# An antibody Fv against the FDX-ACB domain of phenylalanine--tRNA ligase

The binder covers a largely acidic, helical face and neighbouring loops of the FDX-ACB domain from the phenylalanine--tRNA ligase beta subunit of Shouchella clausii. All structures and outcomes here are model predictions, untested by experiment.

Target: PRYPAITRDMALVVSKETTAAELMAIIREAGGELLETVSIFDVYEGEHMESGKKSIAFSLTYRHAERTLTDEEASLAHEGIVAEVQKQTGAVLR

Starting design: VH: EVKLEESGGGLVQPGGSMKLSCAASGFDFSGQKIDWVRQSPEKGLEWVAEIGSQRRGYAIHYAESVKGRFTVSRDDSKSSVYLQMNSLRAEDTGIYYCSGLRGLYWGQGTLVTVSA VL: QVVLTQSPGIMSASPGEKVTITCSASSSVDQIYWFQQKPGTSPKLWIYSTSQLISGVPARFRGSGSGTSYSLTISRMEAEDAATYYCQQRYGDPSTFGGGTKLEIK

Backbone model:
């Protein structure tokens, strides 16, 4: 690509019944054209979590095809995705 | 550079109709939700309507005060959003803005005056 | 719908004074967005996600709060800070704005 990407992380506490695949699908639908990739880099389901919960951390990469994104543009796009995930799943942002 | 430009405002009588346009450039228009927000001295800033991206099925929501009278639409090939306003009332008077990316982008606004 | 109540509606401050503008929500929200507007211009996003300053906003501005109680603070008032400030929530449906706070310089 011609223009730099900006990466933002999102760590979510969700019900153990919520799958990573469901979360990935919601993120991709919410992400618009600025969201290039999404990947999981950490999952924690240990006994120190609140009962019935797990933690999943995502790395989201943002890029514009025709120009350099500003930090604010990436951050606001990211906030939009976080808001949608929280609305659809009840996830709590960590 | 991101630019939003509203047009189509003017003077209209109560009960009349008017269509506003919002043209965008330098903005990922097809992937973004676009809001219409209006401003009057009496009520300040008031959200009016939103239209979602194609991926969200062009989901549309309206403020209760305009539901049934206003219709929002978009044409991504022209990077444009429209607000069709019917059955206009005096309380619809104000400056109408389109806004994107959670309030980062605003146009200059177009004045709608509903008066006899 | 979530009602945002801003206080005060209008205030004056001398150069160098600390200014605090509040935004109270009728029910809990996740974040508040702040806009600055000067006469004859469009609103400008000033603070997003409660506390994050938009690039170019002077460091004397600060946003804070959670739940139903949020504030915008200017540590030392400057003449250029005179404007109307609006808060917005995007958590509830519909999104709503506060009624605005007009900040004047003495």
């Amino acid at each position: 690509p011609r223009y730099p990407a900006i990466t933002r992380d999102m760590a979510l506490v969700v019900s153990k019944e919520t799958t990573a695949a469901e979360l990935m699908a919601i993120i991709r639908e919410a992400g618009g054209e600025l969201l290039e990739t999404v990947s999981i880099f950490d999952v924690y389901e240990g006994e120190h979590m609140e009962s019935g919960k797990k933690s999943i951390a995502f790395s989201l990469t943002y890029r514009h095809a025709e120009r350099t994104l500003t930090d604010e543009e990436a951050s606001l796009a990211h906030e939009g995705i976080v808001a949608e995930v929280q609305k659809q799943t009840g996830a709590v942002l960590r | 550079e991101v630019k939003l430009e509203e047009s189509g405002g003017g003077l209209v009588q109560p009960g009349g109709s008017m269509k506003l346009s919002c043209a965008a450039s330098g903005f990922d228009f097809s992937g973004q939700k676009i809001d219409w927000v209006r401003q009057s001295p009496e009520k300040g800033l008031e959200w009016v309507a939103e239209i979602g991206s194609q991926r969200r099925g062009y989901a549309i929501h309206y403020a209760e005060s305009v539901k049934g009278r206003f219709t929002v639409s978009r044409d991504d090939s022209k990077s444009s959003v429209y607000l069709q306003m019917n059955s206009l009332r005096a309380e619809d008077t104000g400056i109408y803005y389109c806004s994107g990316l959670r309030g980062l982008y605003w146009g200059q606004g177009t004045l709608v005056t509903v008066s006899a | 719908q979530v009602v945002l109540t801003q206080s005060p509606g209008i205030m004056s401050a001398s150069p160098g004074e600390k200014v605090t503008i509040t935004c109270s929500a009728s029910s809990s929200v996740d974040q508040i967005y702040w806009f600055q507007q000067k006469p004859g211009t469009s609103p400008k996003l000033w603070i997003y996600s409660t506390s994050q300053l938009i690039s170019g906003v002077p460091a004397r501005f600060r946003g804070s709060g959670s739940g139903t109680s949020y504030s915008l603070t200017i540590s030392r008032m400057e003449a250029e800070d005179a404007a109307t400030y609006y808060c917005q929530q995007r958590y509830g449906d519909p999104s709503t704005f506060g009624g605005g706070t007009k900040l004047e310089i003495k």

Numbering is sequential along each chain. Binder residues are labelled heavy or light, and unlabelled residues belong to the target. Each step mutates the best design so far and is compared with it.

## The helix from E72 to K87 and the E33 loop

Step 1 combines heavy R56F, L101E and L104F with light D93M, and predicted affinity falls sharply. Originally, heavy L101 and L104 flank L76, light D93 pairs with K87, and heavy R56 grazes the surface. The variant has no reliable pose, so its contacts are unknown, though a glutamate beside E73 is plausibly unwelcome.

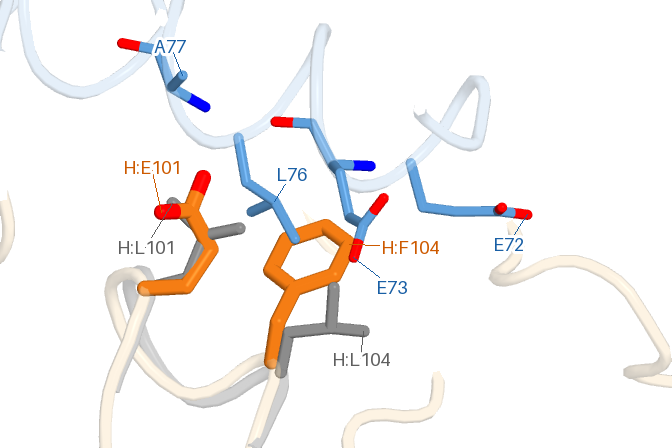
Heavy L101E and L104F laid onto the earlier pose near E72, E73, L76 and A77, with old side chains gray, new ones orange and target residues blue. These views use one predicted model apiece and draw its polar contacts as dashes; the discussion ignores those that don't recur across predictions.

With heavy D28V and G31D plus light I54V, step 2 is expected to be a weaker binder. Heavy V28 gives up backbone hydrogen bonds to E33 and L34, heavy D31 makes one to E33, and light V54 still meets E72. Elsewhere, heavy R102 gains a salt bridge to E79, but heavy G26 loses R67 and light D93 loses K87.

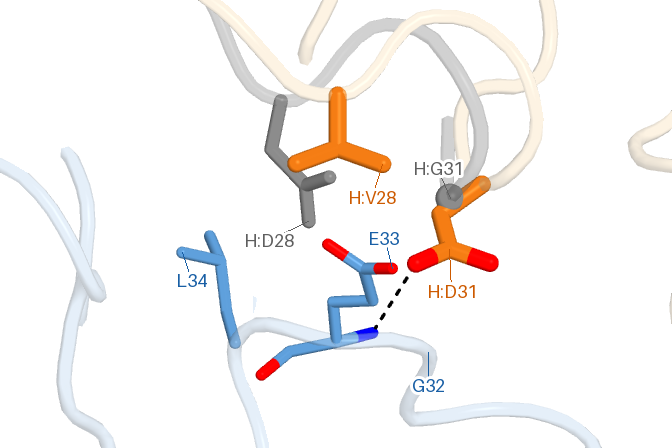
Heavy D28V and G31D beside G32, E33 and L34.

Step 3, light I54W alone, is far less likely to bind, by the model. The isoleucine in CDR-L2 rests against E72, whereas the variant cannot be placed with confidence. The indole may be too bulky here.

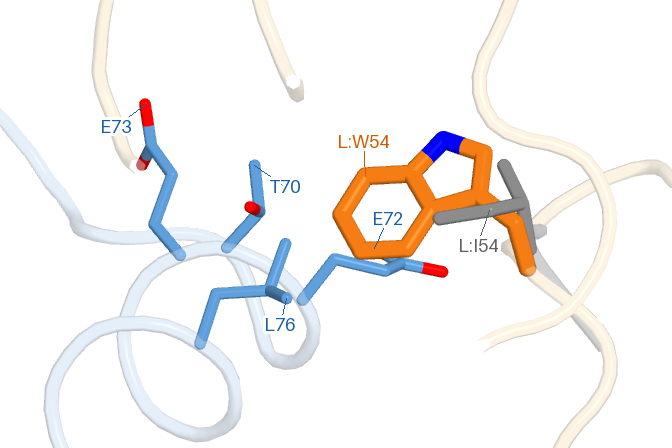
Light I54W laid onto the earlier pose near T70, E72, E73 and L76.

In step 4, heavy D28V and R56L join light D30Q and G92E, and the modelled interface improves. Heavy V28 lies against E33 without the aspartate's hydrogen bonds or its potentially repulsive charge. Heavy L56 settles on E84, which the arginine only grazed, and heavy R102 pairs with E79. Light Q30 brushes Q86, while light E92 makes no lasting contact. All four are carried forward, with no way to divide the credit.

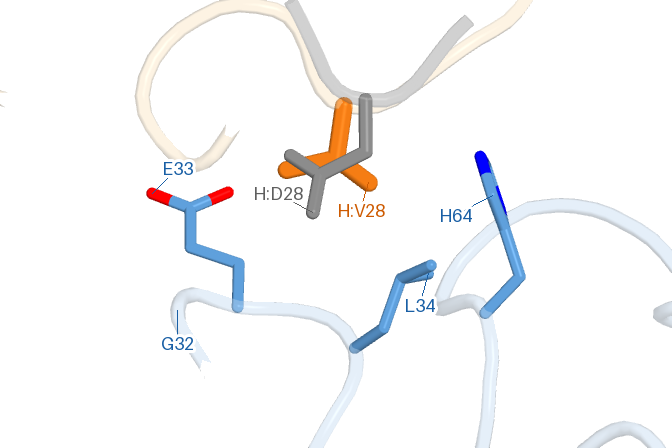
Heavy D28V near G32, E33, L34 and H64.

Step 5 brings heavy L101F and L104Y with light S49R and D93E, which together are expected to reduce affinity. Heavy F101 leaves L76 and A77 for L34, while heavy Y104 adds contact with E72. Light E93 keeps the K87 pairing. Light R49 turns a hydrogen bond to E79 into a salt bridge, but heavy R102 loses its own, suggesting that the arginines compete.

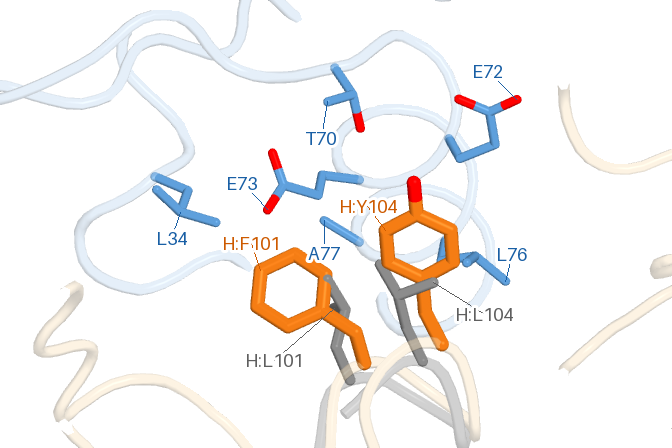
Heavy L104Y and L101F among L34, T70, E72, E73, L76 and A77.

Predicted affinity rises in step 6 with heavy G31D alone. The glycine in CDR-H1 scarcely reaches the target, but the aspartate sits against G32 and hydrogen-bonds to the backbone of E33, apparently outweighing the nearby like charge. Heavy L56 also gains E29 and A30. The mutation is kept.

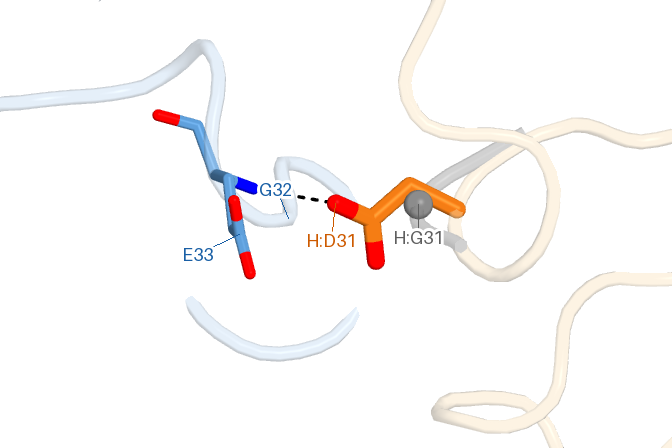
Heavy G31D beside G32 and E33.

## Around E79 and the rim

Step 7 adds heavy S53T and Q54E and light Q31M, and is expected to be a stronger binder. Neither CDR-H2 position holds the target before or after, and light M31 only newly brushes E79, so the effect may be indirect. Heavy D31 gains a hydrogen bond to the L34 backbone and escapes the charge of E33, while heavy G26 bonds to R67. All three are carried forward.

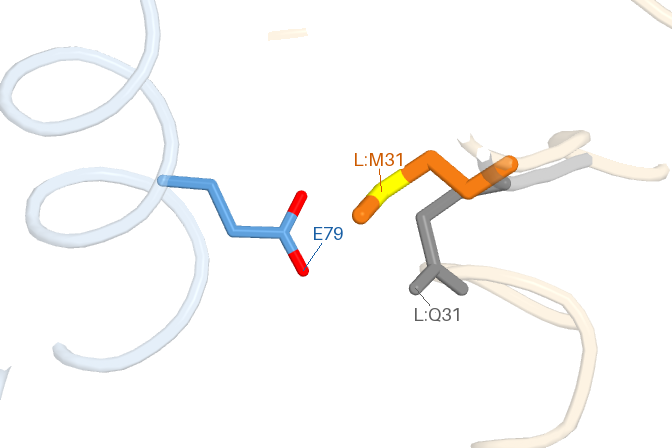
Light Q31M near E79.

Heavy G26P, L101H and R102W make up step 8, and the modelled interface deteriorates badly. Proline, which has no backbone NH, loses the bond to R67. Heavy H101 bonds to the E73 backbone but abandons L76 and A77, and heavy W102 covers the helix without a charge to pair with E79. Heavy D31 also loses its backbone bonds.

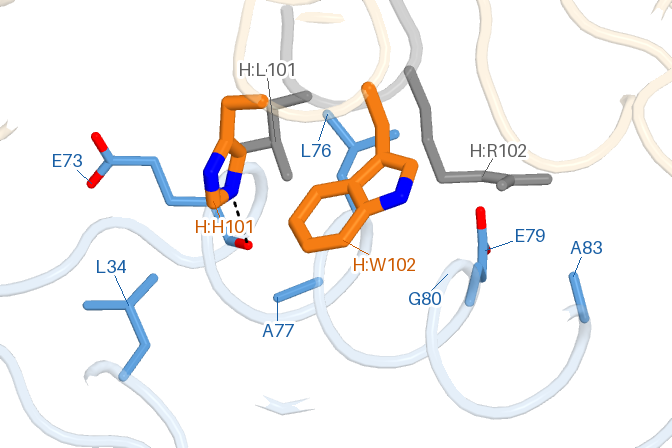
Heavy R102W and L101H among L34, E73, L76, A77, E79, G80 and A83.

Step 9 tries heavy S30H with light Q30Y, Y33K and S49R, and predicted affinity drops steeply. From previously faint contacts, heavy H30 bonds to E33 and light Y30 leans on L93. Light Y33 and S49 both hydrogen-bonded to E79; now the lysine forms a salt bridge and the arginine hardly reaches it. Heavy D31 loses L34. Extra positive charge around E79 may be a poor substitute for the hydroxyls.

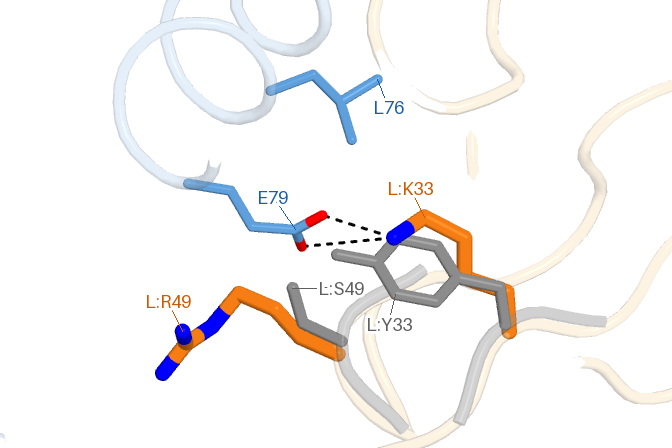
Light Y33K and S49R near L76 and E79.

By the model, step 10, with heavy D31Y and R55G and light Y33F and I54M, is much less likely to bind. Heavy Y31 stays against the loop without the backbone bonds, and heavy G55 gives up the arginine's packing on E29 and G32. Light F33 lacks the hydroxyl that held E79, while light M54 still meets E72. Any of these losses could contribute.

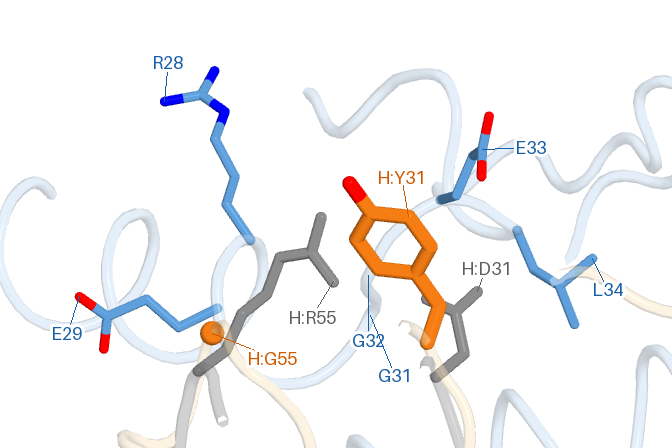
Heavy D31Y and R55G beside R28, E29 and G31 to L34 of the target.

Light Y48L, alone in step 11, is expected to reduce affinity. This framework tyrosine spans E72, S75 and L76, and leucine misses S75. The links from heavy R102 to E79 and heavy D31 to L34 also go, so the broad ring may steady the whole pose.

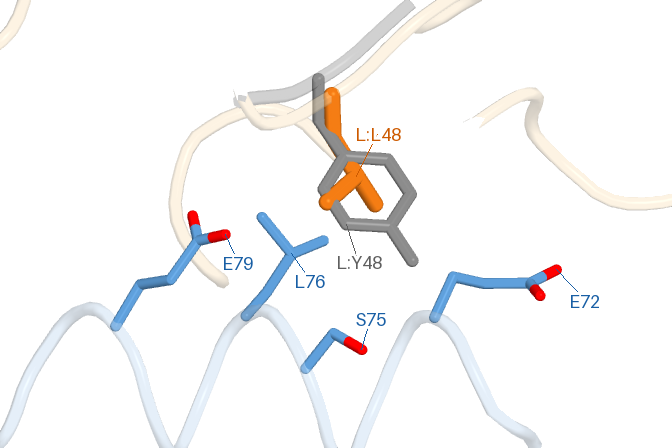
Light Y48L against E72, S75, L76 and E79.

## The surface under the heavy-chain loops

For step 12, heavy D31N and Y105W with light M31Q, predicted affinity is far lower. Heavy N31 touches the loop without bonding to its backbone, heavy W105 loses the tyrosine's hydrogen bond to E73, and light Q31 leaves E79. The bond from heavy G26 to R67 also disappears.

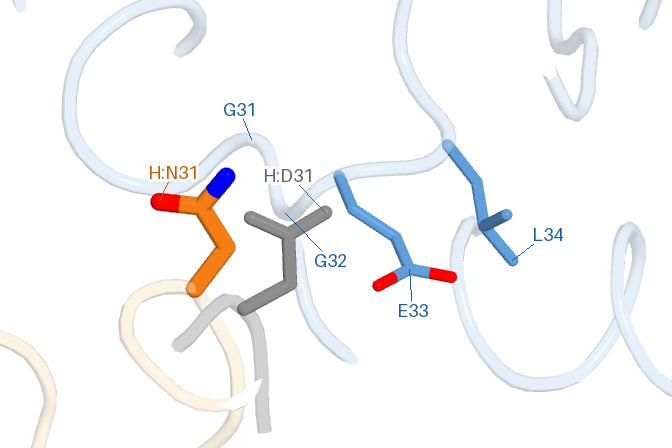
Heavy D31N beside G31, G32, E33 and L34 of the target.

Step 13 combines heavy G26A, L56F and R102H with light Y33Q, giving what is expected to be a much weaker binder. Heavy A26 loses R67, and heavy F56 keeps E29 and A30 but not E84. Heavy H102 and light Q33 both give up their bonds to E79, perhaps because they are too short.

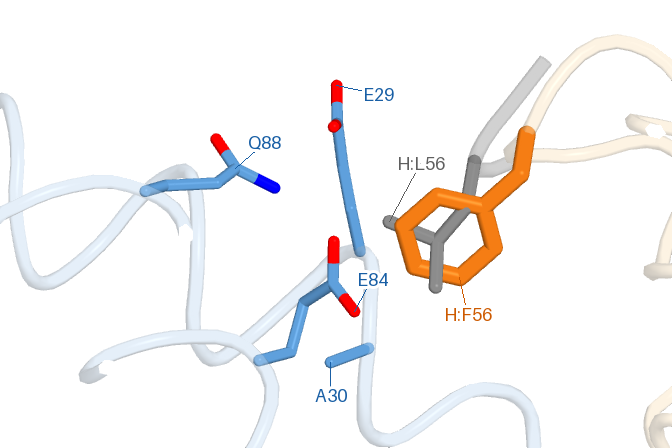
Heavy L56F near E29, A30, E84 and Q88.

The modelled interface deteriorates in step 14, with heavy D31E. Glutamate still touches G32 and E33, but loses the backbone bonds and brings its charge close to E33. The extra methylene probably carries the carboxylate out of position.

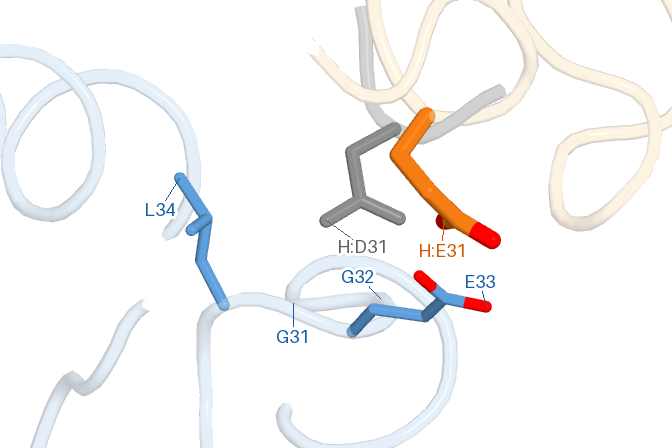
Heavy D31E beside G31, G32, E33 and L34 of the target.

Step 15, heavy L56H, is less likely to bind, by the model. Leucine spans E29, A30 and E84, whereas histidine retains only E84. A flat, polar ring seems less suited to packing across these two helices.

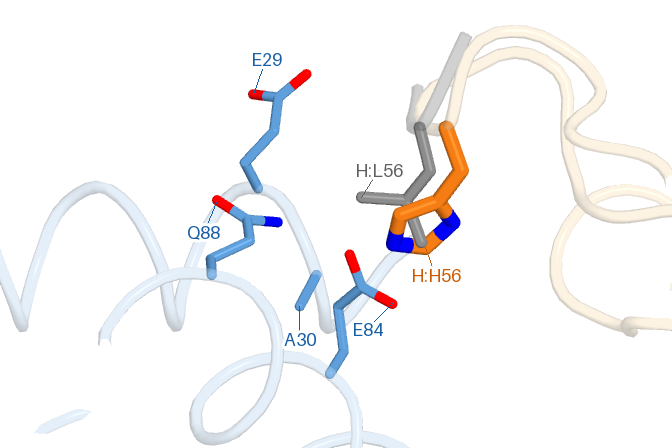
Heavy L56H near E29, A30, E84 and Q88.

Heavy D31I and R102Y with light Q30H, in step 16, lower predicted affinity greatly. Heavy I31 cannot make side-chain hydrogen bonds and leaves the loop. Heavy Y102 keeps L76 and G80 but loses the E79 salt bridge, while light H30 remains peripheral, near Q86.

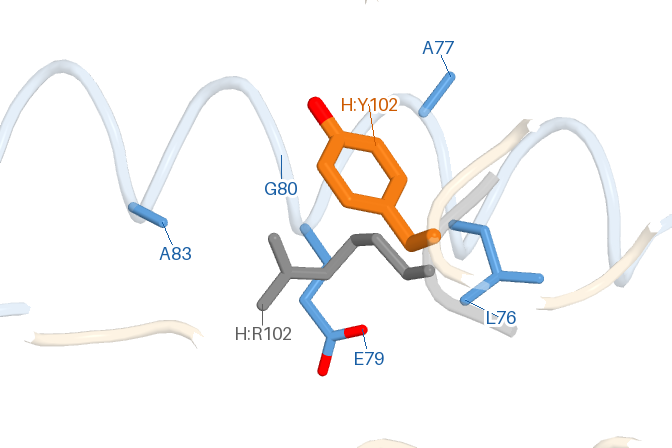
Heavy R102Y over L76, A77, E79, G80 and A83.

Step 17 isolates heavy D31N, which is expected to reduce affinity. Asparagine keeps the bond to the E33 backbone but not to L34, and heavy L56 slips off E29 and A30. With similar size, aspartate may simply be the better acceptor for backbone NH groups.

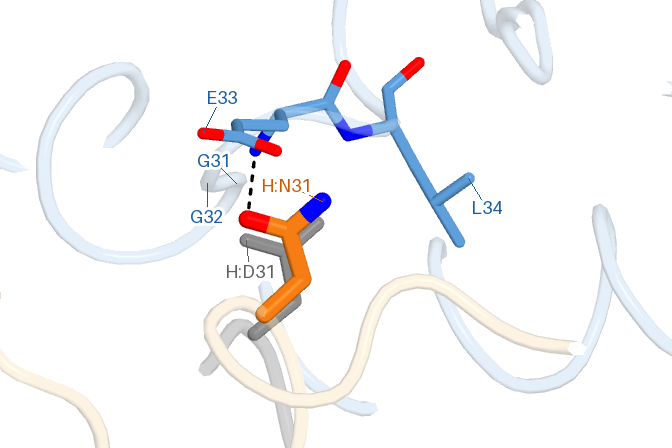
Heavy D31N next to G31, G32, E33 and L34 of the target.

With heavy F27L in step 18, predicted affinity is essentially unchanged, and the mutation is not kept. The phenylalanine only skims H64 and R67, and leucine makes no lasting contact. Heavy R102 loses its salt bridge without apparent cost, which the contacts do not explain.

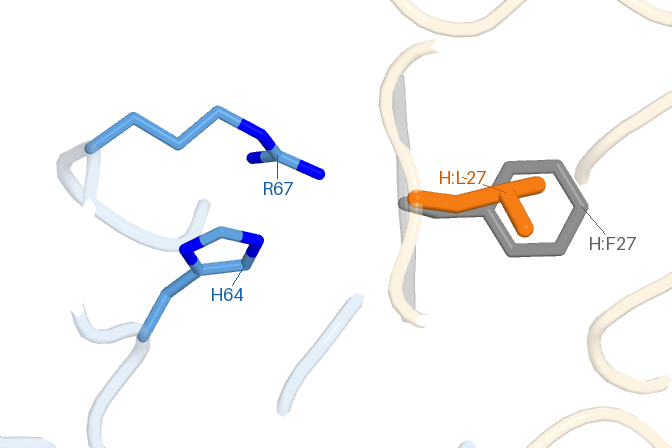
Heavy F27L near H64 and R67.

## The whole interface

The best design overall comes from step 7 and is expected to be a much stronger binder than the start, with a confidently modelled interface. It carries heavy D28V, G31D, S53T, Q54E and R56L, and light D30Q, Q31M and G92E.

Final design: VH: EVKLEESGGGLVQPGGSMKLSCAASGFVFSDQKIDWVRQSPEKGLEWVAEIGTERLGYAIHYAESVKGRFTVSRDDSKSSVYLQMNSLRAEDTGIYYCSGLRGLYWGQGTLVTVSA VL: QVVLTQSPGIMSASPGEKVTITCSASSSVQMIYWFQQKPGTSPKLWIYSTSQLISGVPARFRGSGSGTSYSLTISRMEAEDAATYYCQQRYEDPSTFGGGTKLEIK

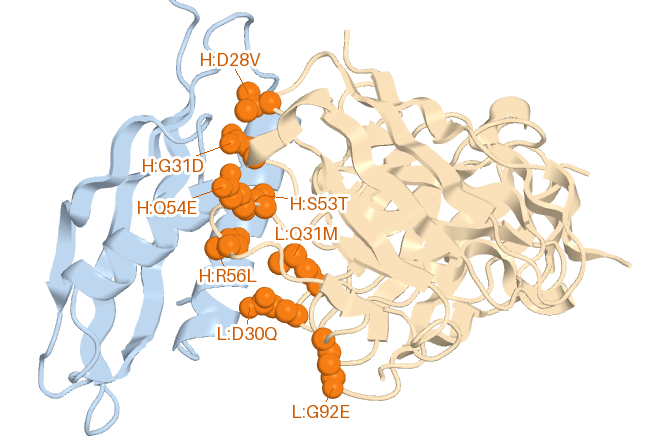
The final complex, with the target pale blue, the binder pale orange and side chains that differ from the start as orange spheres.

Single mutations give the clearest guidance. The predictions favor aspartate at heavy 31, over glycine, glutamate or asparagine, to bond to the backbone of E33 and L34. They prefer leucine to histidine at heavy 56, tyrosine to leucine at light 48, and isoleucine to tryptophan at light 54.

Combined mutations give less certain support to the rest. The predictions favor leucines at heavy 101 and 104 around L76, and heavy R102 with the hydroxyls of light Y33 and S49 around E79. At the edges, they favor keeping heavy G26 for R67, heavy V28 for E33, heavy Y105 for E73 and light D93 for K87. They argue against bulk beside E72 at light 54, polar replacements at heavy 101, and more positive charge crowded around E79, acidic though this face is.